# Recognition of a Cupin type-2 domain-containing protein by an antibody Fv

Target, a bacterial Cupin type-2 domain-containing protein: MSDSNWKVFVVDALRSQLDGAPVEYQEFLKVLALSCGIYHLAAGSTDMQSPHDEDEVYHVLSGRARMRLGDEERDVTPGTLLYVGATTDHSFFEIEEDMTLLVFFTGTAG

Starting Fv, numbered sequentially along each chain: VH: QVQLQESGPGLVKPSETLSLTCAVSGHSSVRLGIWGWIRQPPGRGLEWIGSINHKGETYTNPSLKSRATISVDTSKNQFSLKLNSVTAADTAVYYCARVKHFIHAFDYWGQGTLVTVSS VL: DIQLTQSPSFLSASVGDRVTIICRASQGVAKLLAWYQQKPGKAPKLLIYAASSLQSGVPSRFSGSGSGTEFTLTISSLQPEDFATYYCQQWVGFPLTFGQGTKVEIK

Structure prediction before any mutation:
């Protein structure tokens, strides 16, 4: 941690650190109130998720897939922002092009 | 926070079924997360047995897939392991644990329960 | 299956020492690697997830690094309470697998 209350990240730098594995997650910021990561899902891969007690935001940087949001489904493409409230069933599926996303979670005590 | 507690018989005879239950508490529900079973033979390392998600879908170690059944009971806020046809090689401490989001690392563990397979 | 091999299997160190434990994977796991601490008679405790991310409540003297096939857990200044067995675990694919463990003893 720096001794300041701010940090700067460059998305292209974060993307360049990915190793090209079919599924990757790298957390680049974790503070009490939130965590931030970059998430990669190759085409045809499975996004194994379950409901959880954190709110989250996804920002789709590249790729094409569908997203389950409770009882509804949406197509997702680059530029899509998704808010998912705590306890909501969600997952990416039918991943047709390699997906790279930013993921932001609210912090939890444990 | 999340609390997990294993229960079940500590002694099982060879060829019989090992049956364990994990109770989930501490402001948590078995519908929130993915839940796993891990075992550790005395003085040895850790072996993942399997995991179950909120939809009841299971992922089981291929080495145990023919004998292991993992299930969830949402009404009791519990999940369970049955391991059929046990031998002395199944003697181990059995842990239940929670998987962290889509990160398949285990962030909360029960205390563990020793199951001895002996005649 | 992805095999994880830790080295050393056993080490002896003094309080205040810098301790380094290596985990090598039989195939690439990117950064999908976790580290656990287990004290005798206790359940494992998650220390590090995603190769370098520190689990909440874990002292800052613990750190992780690496990617692909080689990973390192470092304890910057060994404390008496760090006397334990340490395991790595990959989560890139099923079955989830653990390293064989590294036992850290004081002295």
């Amino acid at each position: 941690m720096s001794d300041s209350n701010w940090k700067v990240f460059v998305v292209d730098a974060l993307r360049s650190q990915l190793d090209g594995a079919p599924v990757e997650y790298q957390e680049f910021l974790k503070v009490l109130a939130l965590s931030c990561g970059i998430y990669h899902l190759a085409a045809g891969s499975t996004d194994m998720q379950s409901p959880h007690d954190e709110d989250e935001v996804y920002h789709v940087l590249s790729g094409r897939a569908r997203m389950r949001l409770g009882d509804e489904e949406r197509d997702v493409t680059p530029g899509t922002l998704l808010y998912v409230g705590a306890t909501t069933d969600h997952s990416f599926f039918e991943i047709e092009e390699d997906m790279t996303l930013l993921v932001f979670f609210t912090g939890t005590a444990g | 926070q999340v609390q997990l507690q294993e229960s079940g018989p500590g002694l099982v005879k060879p060829s019989e079924t090992l049956s364990l239950t994990c109770a989930v508490s501490g402001h948590s529900s078995v519908r929130l997360g993915i839940w796993g079973w891990i075992r550790q033979p005395p003085g040895r390392g850790l072996e993942w047995i399997g995991s179950i998600n909120h939809k009841g879908e299971t992922y089981t170690n291929p080495s145990l897939k023919s004998r292991a059944t993992i299930s969830v009971d949402t009404s009791k806020n519990q999940f369970s392991l049955k391991l059929n046809s046990v031998t002395a090689a199944d003697t181990a401490v059995y842990y239940c644990a929670r998987v962290k989001h889509f990160i398949h690392a285990f962030d909360y563990w029960g205390q563990g329960t020793l199951v001895t397979v002996s005649s | 299956d992805i095999q994880l091999t830790q080295s050393p299997s056993f080490l002896s160190a003094s309080v205040g020492d810098r301790v380094t434990i290596i985990c090598r994977a039989s195939q690439g796991v990117a950064k999908l690697l976790a580290w656990y601490q287990q004290k005798p008679g206790k359940a494992p405790k998650l220390l590090i997830y995603a190769a370098s991310s520190l689990q909440s409540g874990v002292p800052s003297r613990f750190s992780g690094s690496g990617s692909g096939t080689e990973f390192t857990l470092t304890i910057s200044s060994l404390q008496p309470e760090d006397f334990a067995t340490y395991y790595c675990q990959q989560w890139v694919g099923f079955p989830l697998t653990f390293g064989q463990g590294t036992k850290v003893e004081i002295k």

All structures and binding outcomes here are computed predictions, and none has been tested by experiment.

1. With heavy-chain F102L and light-chain Y49N applied, predicted binding to the target is maintained. Leucine rests against target Y25, Y39, Q49 and F105 just as phenylalanine does, which suggests that this largely aromatic patch accepts either hydrophobic side chain. The shorter asparagine gives up the tyrosine's hydrogen bonds to target E27 and K30. The starting Fv remains the parent sequence.

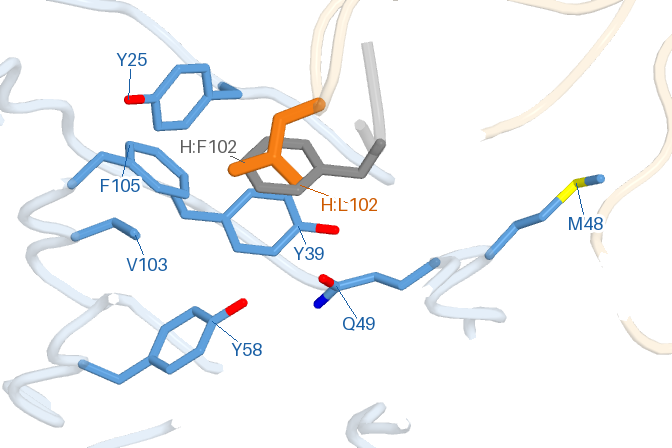
Heavy-chain F102L, with the old side chain in gray, the new one in orange and target residues, including Y25, Y39, Q49 and F105, in blue. Dashes in these pictures mark polar contacts in a single prediction; the discussion ignores those that don't recur across predictions.

2. When heavy-chain F102L and light-chain Y49G are modeled, the complex is destabilized, and the pair is dropped. The binding geometry is too uncertain to interpret. This mutant differs from the previous one only at light-chain position 49, so glycine is the likely liability, perhaps because it loosens the framework beside CDR-L2.

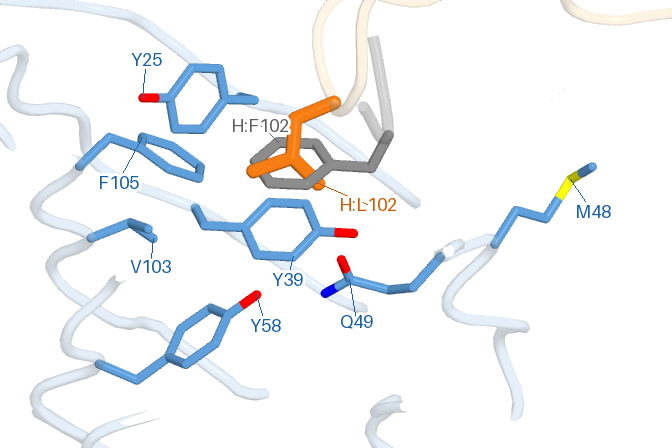
Heavy-chain F102L among target Y25, Y39, Q49 and F105.

3. Put simply, heavy-chain L32V with light-chain A50R is predicted to make the Fv stick far less tightly. In the parent sequence, which is retained, the leucine lies against target P51, H52 and T87, and the alanine grazes target Y25. Valine may fall short, or arginine may crowd the interface, but the mutant cannot be placed reliably enough to tell.

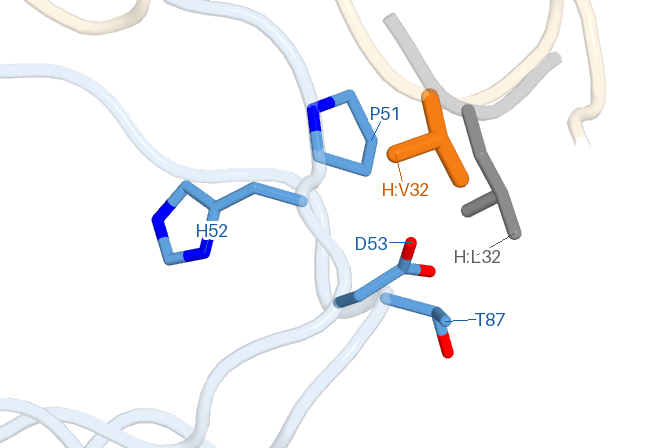
Heavy-chain L32V beside target P51, H52, D53 and T87.

4. Taken alone, heavy-chain H101R is expected to give far tighter binding than the parent sequence. The histidine, in CDR-H3, hydrogen-bonds to target E54 and lies against E54 and F105. Arginine forms salt bridges with target E54 and E56, and it both touches and hydrogen-bonds to target H52. Its length and positive charge appear well matched to this acidic site. Nearby, heavy-chain R31 and H54 gain hydrogen bonds, while heavy-chain G33 loses its backbone bond with target P51. This mutant becomes the parent sequence.

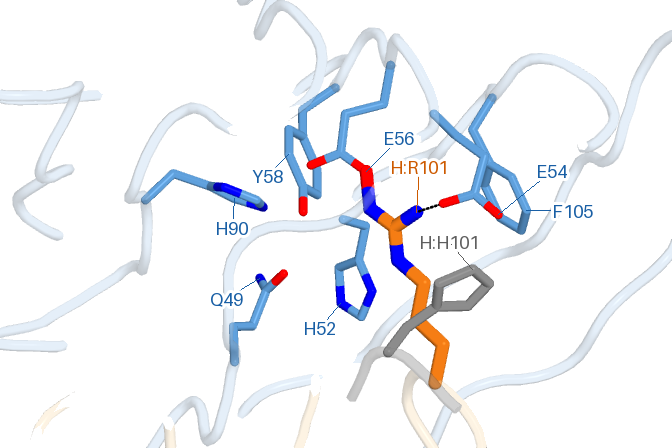
Heavy-chain H101R with target H52, E54, E56 and F105.

5. The mutant carrying heavy-chain I103V and light-chain A30S is predicted to preserve affinity. Neither isoleucine nor valine holds a lasting target contact in this background. Serine keeps the alanine's contact with target D19 and adds hydrogen bonds to D19 and E24, which may do little more than replace bonds to water. Neither change is kept.

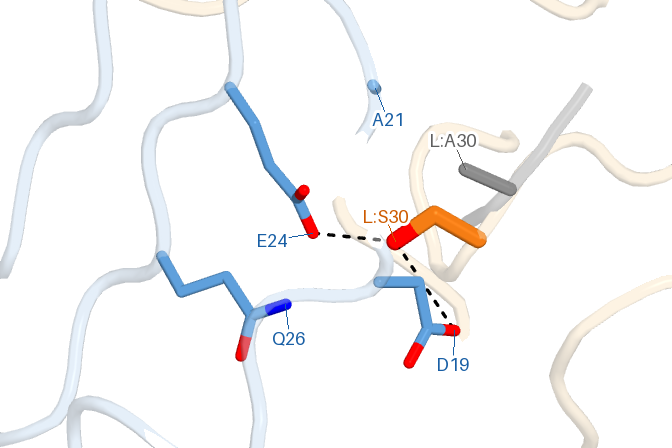
Light-chain A30S near target D19, A21, E24 and Q26.

6. With heavy-chain L32F and F102L applied, predicted binding is reduced, and the parent sequence stands. The new phenylalanine meets target P51 and T87, as the old leucine does. At heavy-chain position 102, leucine keeps the aromatic partners but trades target V103 for Q49. Heavy-chain R31 and H54 lose hydrogen bonds to target T87 and S50, respectively, hinting at a shift in the loops that cannot be assigned to either change alone.

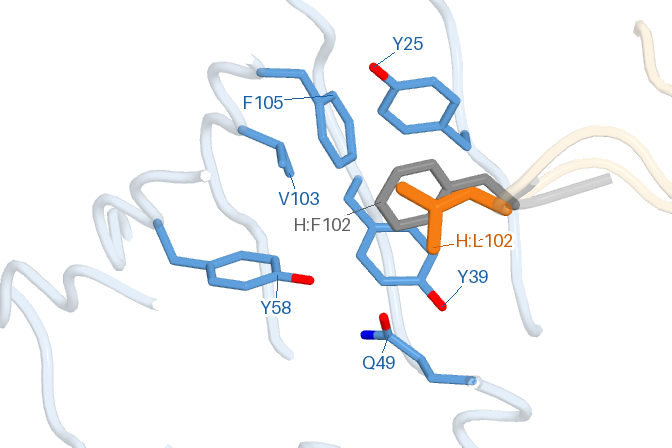
Heavy-chain F102L with target Y25, Y39, Q49, V103 and F105.

7. When heavy-chain L32P and G33Y are modeled, the complex is greatly destabilized, and both are discarded. In the parent sequence, the leucine contacts target P51 and T87, and the glycine backbone hydrogen-bonds to target S50. No dependable arrangement emerges for the mutant, but a rigid proline beside a bulky tyrosine could plausibly reshape CDR-H1.

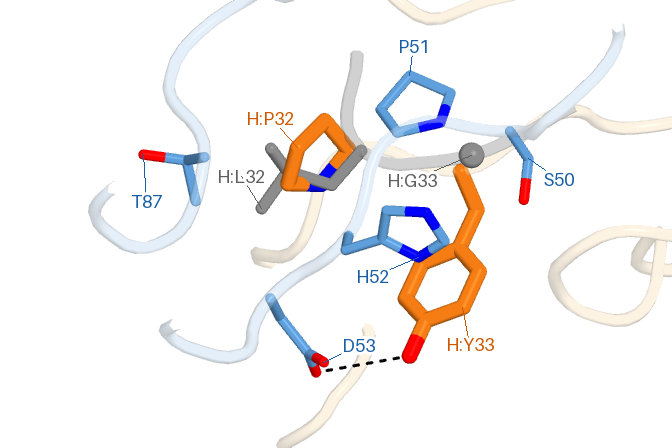
Heavy-chain L32P and G33Y beside target S50, P51, H52 and T87.

8. In short, heavy-chain S51G with light-chain A30S is predicted to make the Fv hold the target far less tightly. Glycine loses a glancing contact with target M48, and the new light-chain serine only brushes target D19, against which alanine sits. Heavy-chain R31 and H54 again lose hydrogen bonds. Because light-chain A30S is tolerated in mutant 5, suspicion falls on the glycine, which may unsettle CDR-H2. The pair is dropped.

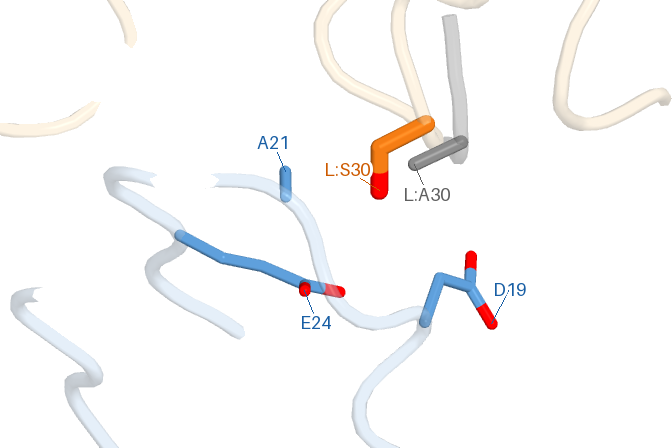
Light-chain A30S with target D19, A21 and E24.

9. The mutant carrying heavy-chain R31N and I34P is computed to lower affinity sharply and is set aside. Asparagine loses the arginine's hydrogen bond to the backbone of target T87. Proline touches target S50 in place of the isoleucine's partners, M48 and Q49. The backbone bonds from heavy-chain G33 and H54 to target S50 also disappear, consistent with a distorted CDR-H1.

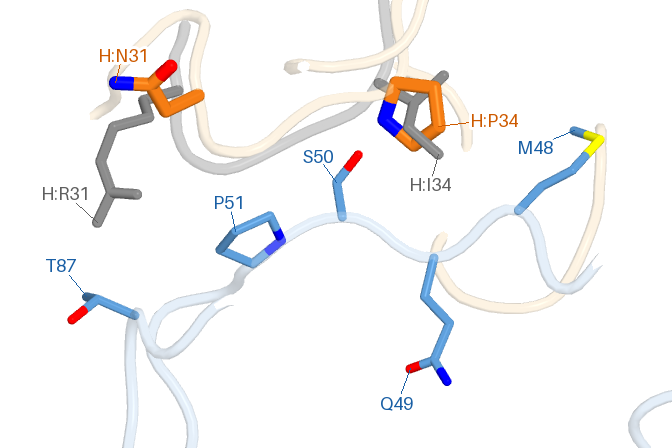
Heavy-chain R31N and I34P with target M48, Q49, S50, P51 and T87.

10. Taken together, light-chain L32N and S53N are expected to give tighter binding than the parent sequence. In CDR-L1, the leucine's contacts with target A21 and E24 give way to a hydrogen bond from asparagine to the backbone of target V23. In CDR-L2, the other asparagine just reaches target E27, whereas serine has no lasting contact. Heavy-chain G33 regains its backbone bond with target P51, and heavy-chain R31 loses its bond to target T87. An amide may suit the polar surroundings of target V23 better than leucine, although the two changes are not tested separately. Both enter the parent sequence.

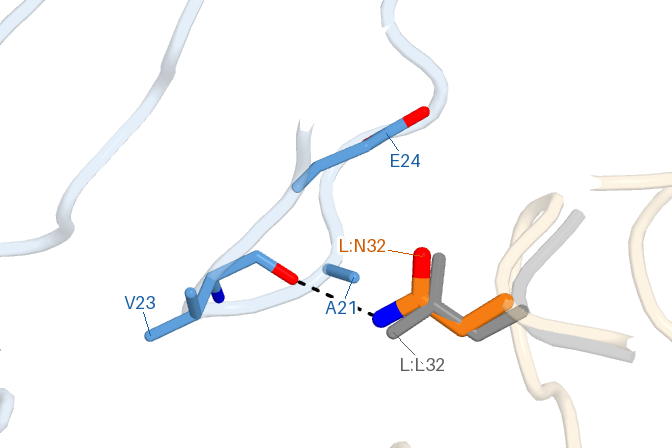
Light-chain L32N beside target A21, V23 and E24.

11. With heavy-chain I103V applied, predicted binding is maintained. Isoleucine touches target Y25 in the current parent sequence, and valine, one carbon smaller, does not. That contact therefore seems to contribute little. The change is not carried forward.

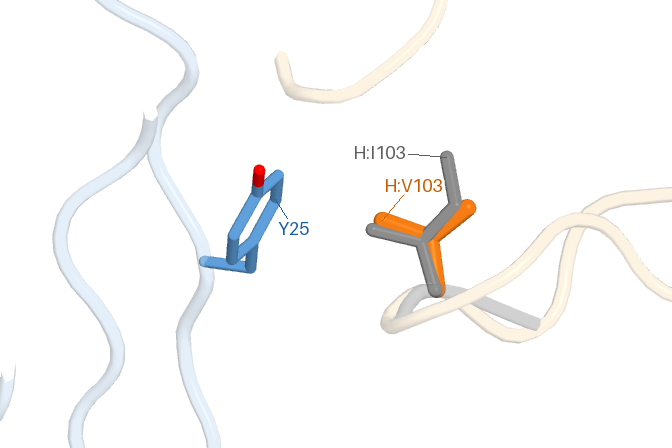
Heavy-chain I103V near target Y25.

12. When heavy-chain R101A is modeled, the complex is greatly destabilized. Alanine loses the salt bridges to target E54 and E56, along with the hydrogen bond and packing at target H52. Heavy-chain H54 also loses some of its hold on target S50 and D89. This single change supports the view that arginine anchors the interface at the acidic site, and the parent sequence keeps it.

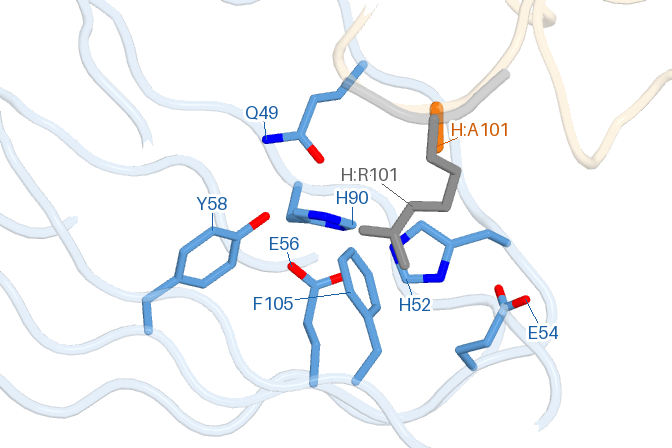
Heavy-chain R101A with target H52, E54 and E56.

13. Put simply, heavy-chain L32R with R101P is predicted to make the Fv stick far less tightly. The new arginine retains contact with target P51 and T87 and adds a salt bridge to target D53. Proline still touches target H52 but cannot pair with E54 or E56. A salt bridge elsewhere apparently does not make up for those lost from CDR-H3, and neither change is kept.

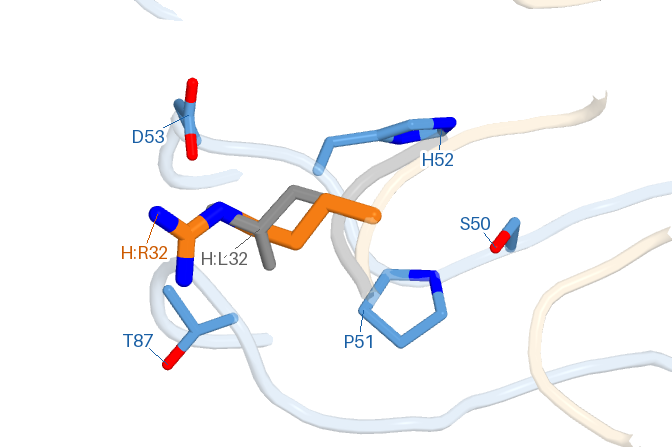
Heavy-chain L32R beside target P51, H52, D53 and T87.

14. Taken alone, light-chain L33F is expected to leave binding about as tight as in the parent sequence. Neither side chain engages the target steadily, which probably explains the indifference. The backbone bond between heavy-chain G33 and target P51 is lost without evident cost. Leucine stays.

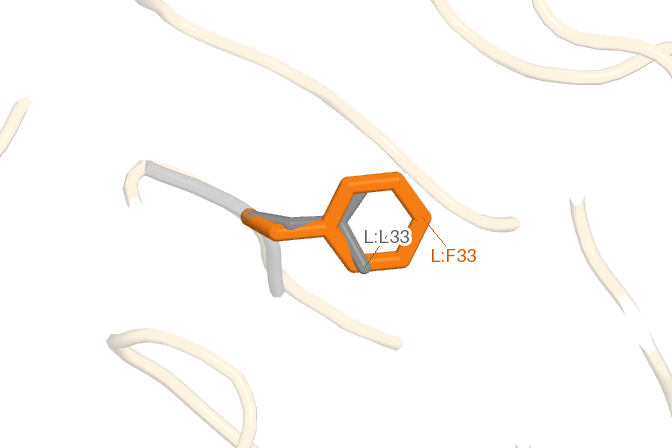
Light-chain L33F, with no target residue close enough to be drawn.

15. The combination of heavy-chain I103V and light-chain A30S, now in the newer parent sequence, is computed to preserve affinity. Valine loses the contact with target Y25. Serine sits against target D19 and A21, like alanine, and adds a hydrogen bond to E24. As in mutant 5, the exchange brings no net benefit and is not adopted.

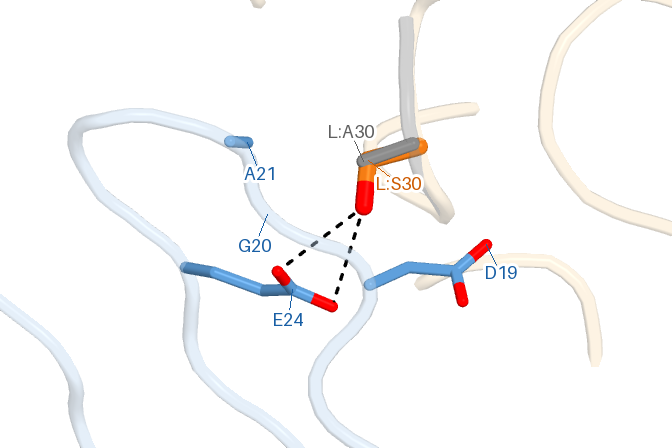
Light-chain A30S near target D19, G20, A21 and E24.

16. With light-chain A30S and L33F applied, predicted binding is maintained. Serine keeps the alanine's contacts and now hydrogen-bonds to the backbone of target D19 and A21, while phenylalanine, like leucine, has no steady partner. The serine's partners vary between mutants, suggesting that none of its bonds is strongly preferred. The parent sequence is unchanged.

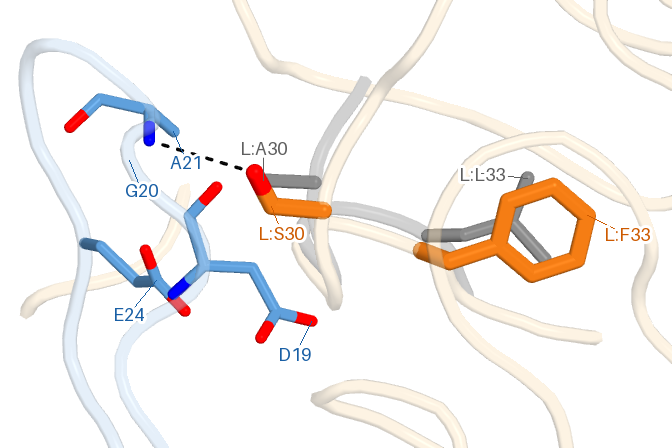
Light-chain A30S and L33F with target D19, G20, A21 and E24.

17. When heavy-chain G33S and I34A are modeled, the complex is greatly destabilized, and the pair is discarded. Serine only skims target S50 and P51, to which glycine makes backbone hydrogen bonds. Alanine loses the isoleucine's packing against target M48 and Q49. The loop appears to sit less closely on the target, and either change could be responsible.

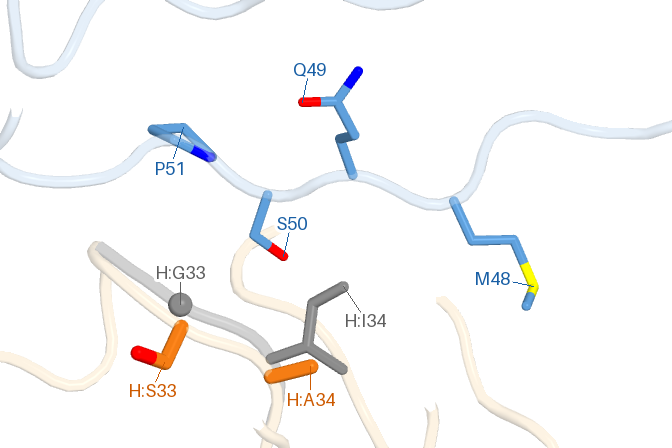
Heavy-chain G33S and I34A along target M48, Q49, S50 and P51.

18. The mutant carrying heavy-chain G33L and light-chain K31E is predicted to lower affinity sharply. Leucine preserves the glycine's backbone bonds, although heavy-chain H54 loses hydrogen bonds to target S50 and D89. The original lysine bonds to the backbone of target Q17 and lies against D19 and Q26. Glutamate bonds to target Q26 but brings a negative charge close to D19 and E24. Repulsion there and added bulk in CDR-H1 may both contribute, and neither change is kept.

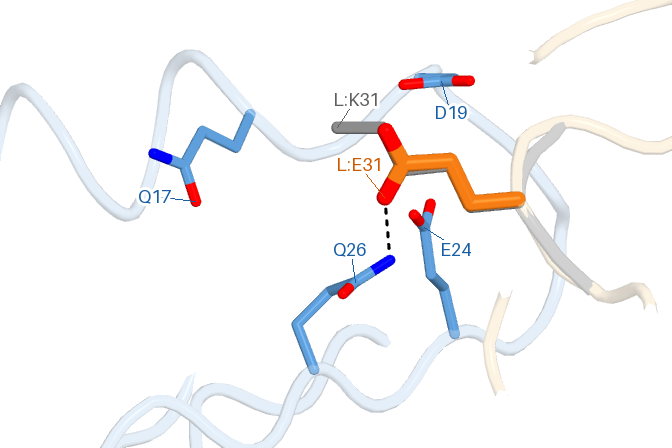
Light-chain K31E among target Q17, D19, E24 and Q26.

The best design overall is mutant 10, which carries heavy-chain H101R with light-chain L32N and S53N. Its interface is modeled with confidence, and it is predicted to bind far better than the starting Fv.

Final sequence: VH: QVQLQESGPGLVKPSETLSLTCAVSGHSSVRLGIWGWIRQPPGRGLEWIGSINHKGETYTNPSLKSRATISVDTSKNQFSLKLNSVTAADTAVYYCARVKRFIHAFDYWGQGTLVTVSS VL: DIQLTQSPSFLSASVGDRVTIICRASQGVAKNLAWYQQKPGKAPKLLIYAASNLQSGVPSRFSGSGSGTEFTLTISSLQPEDFATYYCQQWVGFPLTFGQGTKVEIK

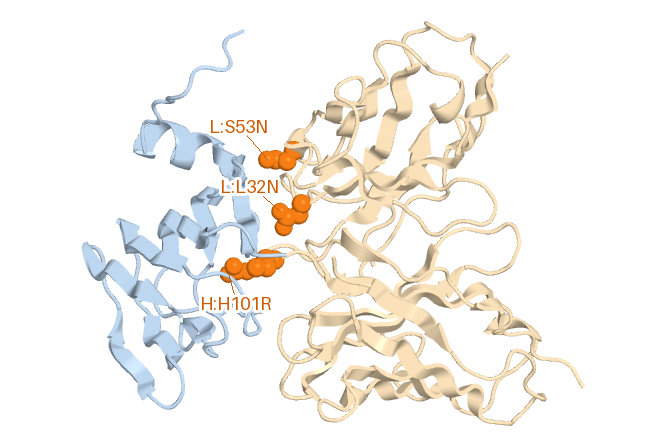
The whole final complex, with the target in pale blue, the Fv in pale orange and the side chains that differ from the start as orange spheres.

Above all, the predictions favor arginine at heavy-chain position 101, where a long, positive side chain reaches target E54, E56 and H52. Histidine and alanine each fare far worse. Next to it, they favor a hydrophobic residue at heavy-chain position 102 against target Y25, Y39 and F105, with phenylalanine the safer choice given leucine's mixed results in paired changes. Heavy-chain L32, G33 and I34 follow the target loop from M48 to H52, supported by heavy-chain H54 and K55 at target D89. On the light chain, the favored combination is N32, bonded to the backbone of target V23, together with N53, while K31 is retained near the acidic target D19.

The predictions argue against disturbing heavy-chain positions 31 to 34, since every mutant altered there fares worse, although each carries two changes. With the same caveat, they discourage glycine at heavy-chain position 51 or light-chain position 49, and a negative charge at light-chain position 31. Heavy-chain I103V and light-chain A30S and L33F are tolerated but bring no predicted gain in binding.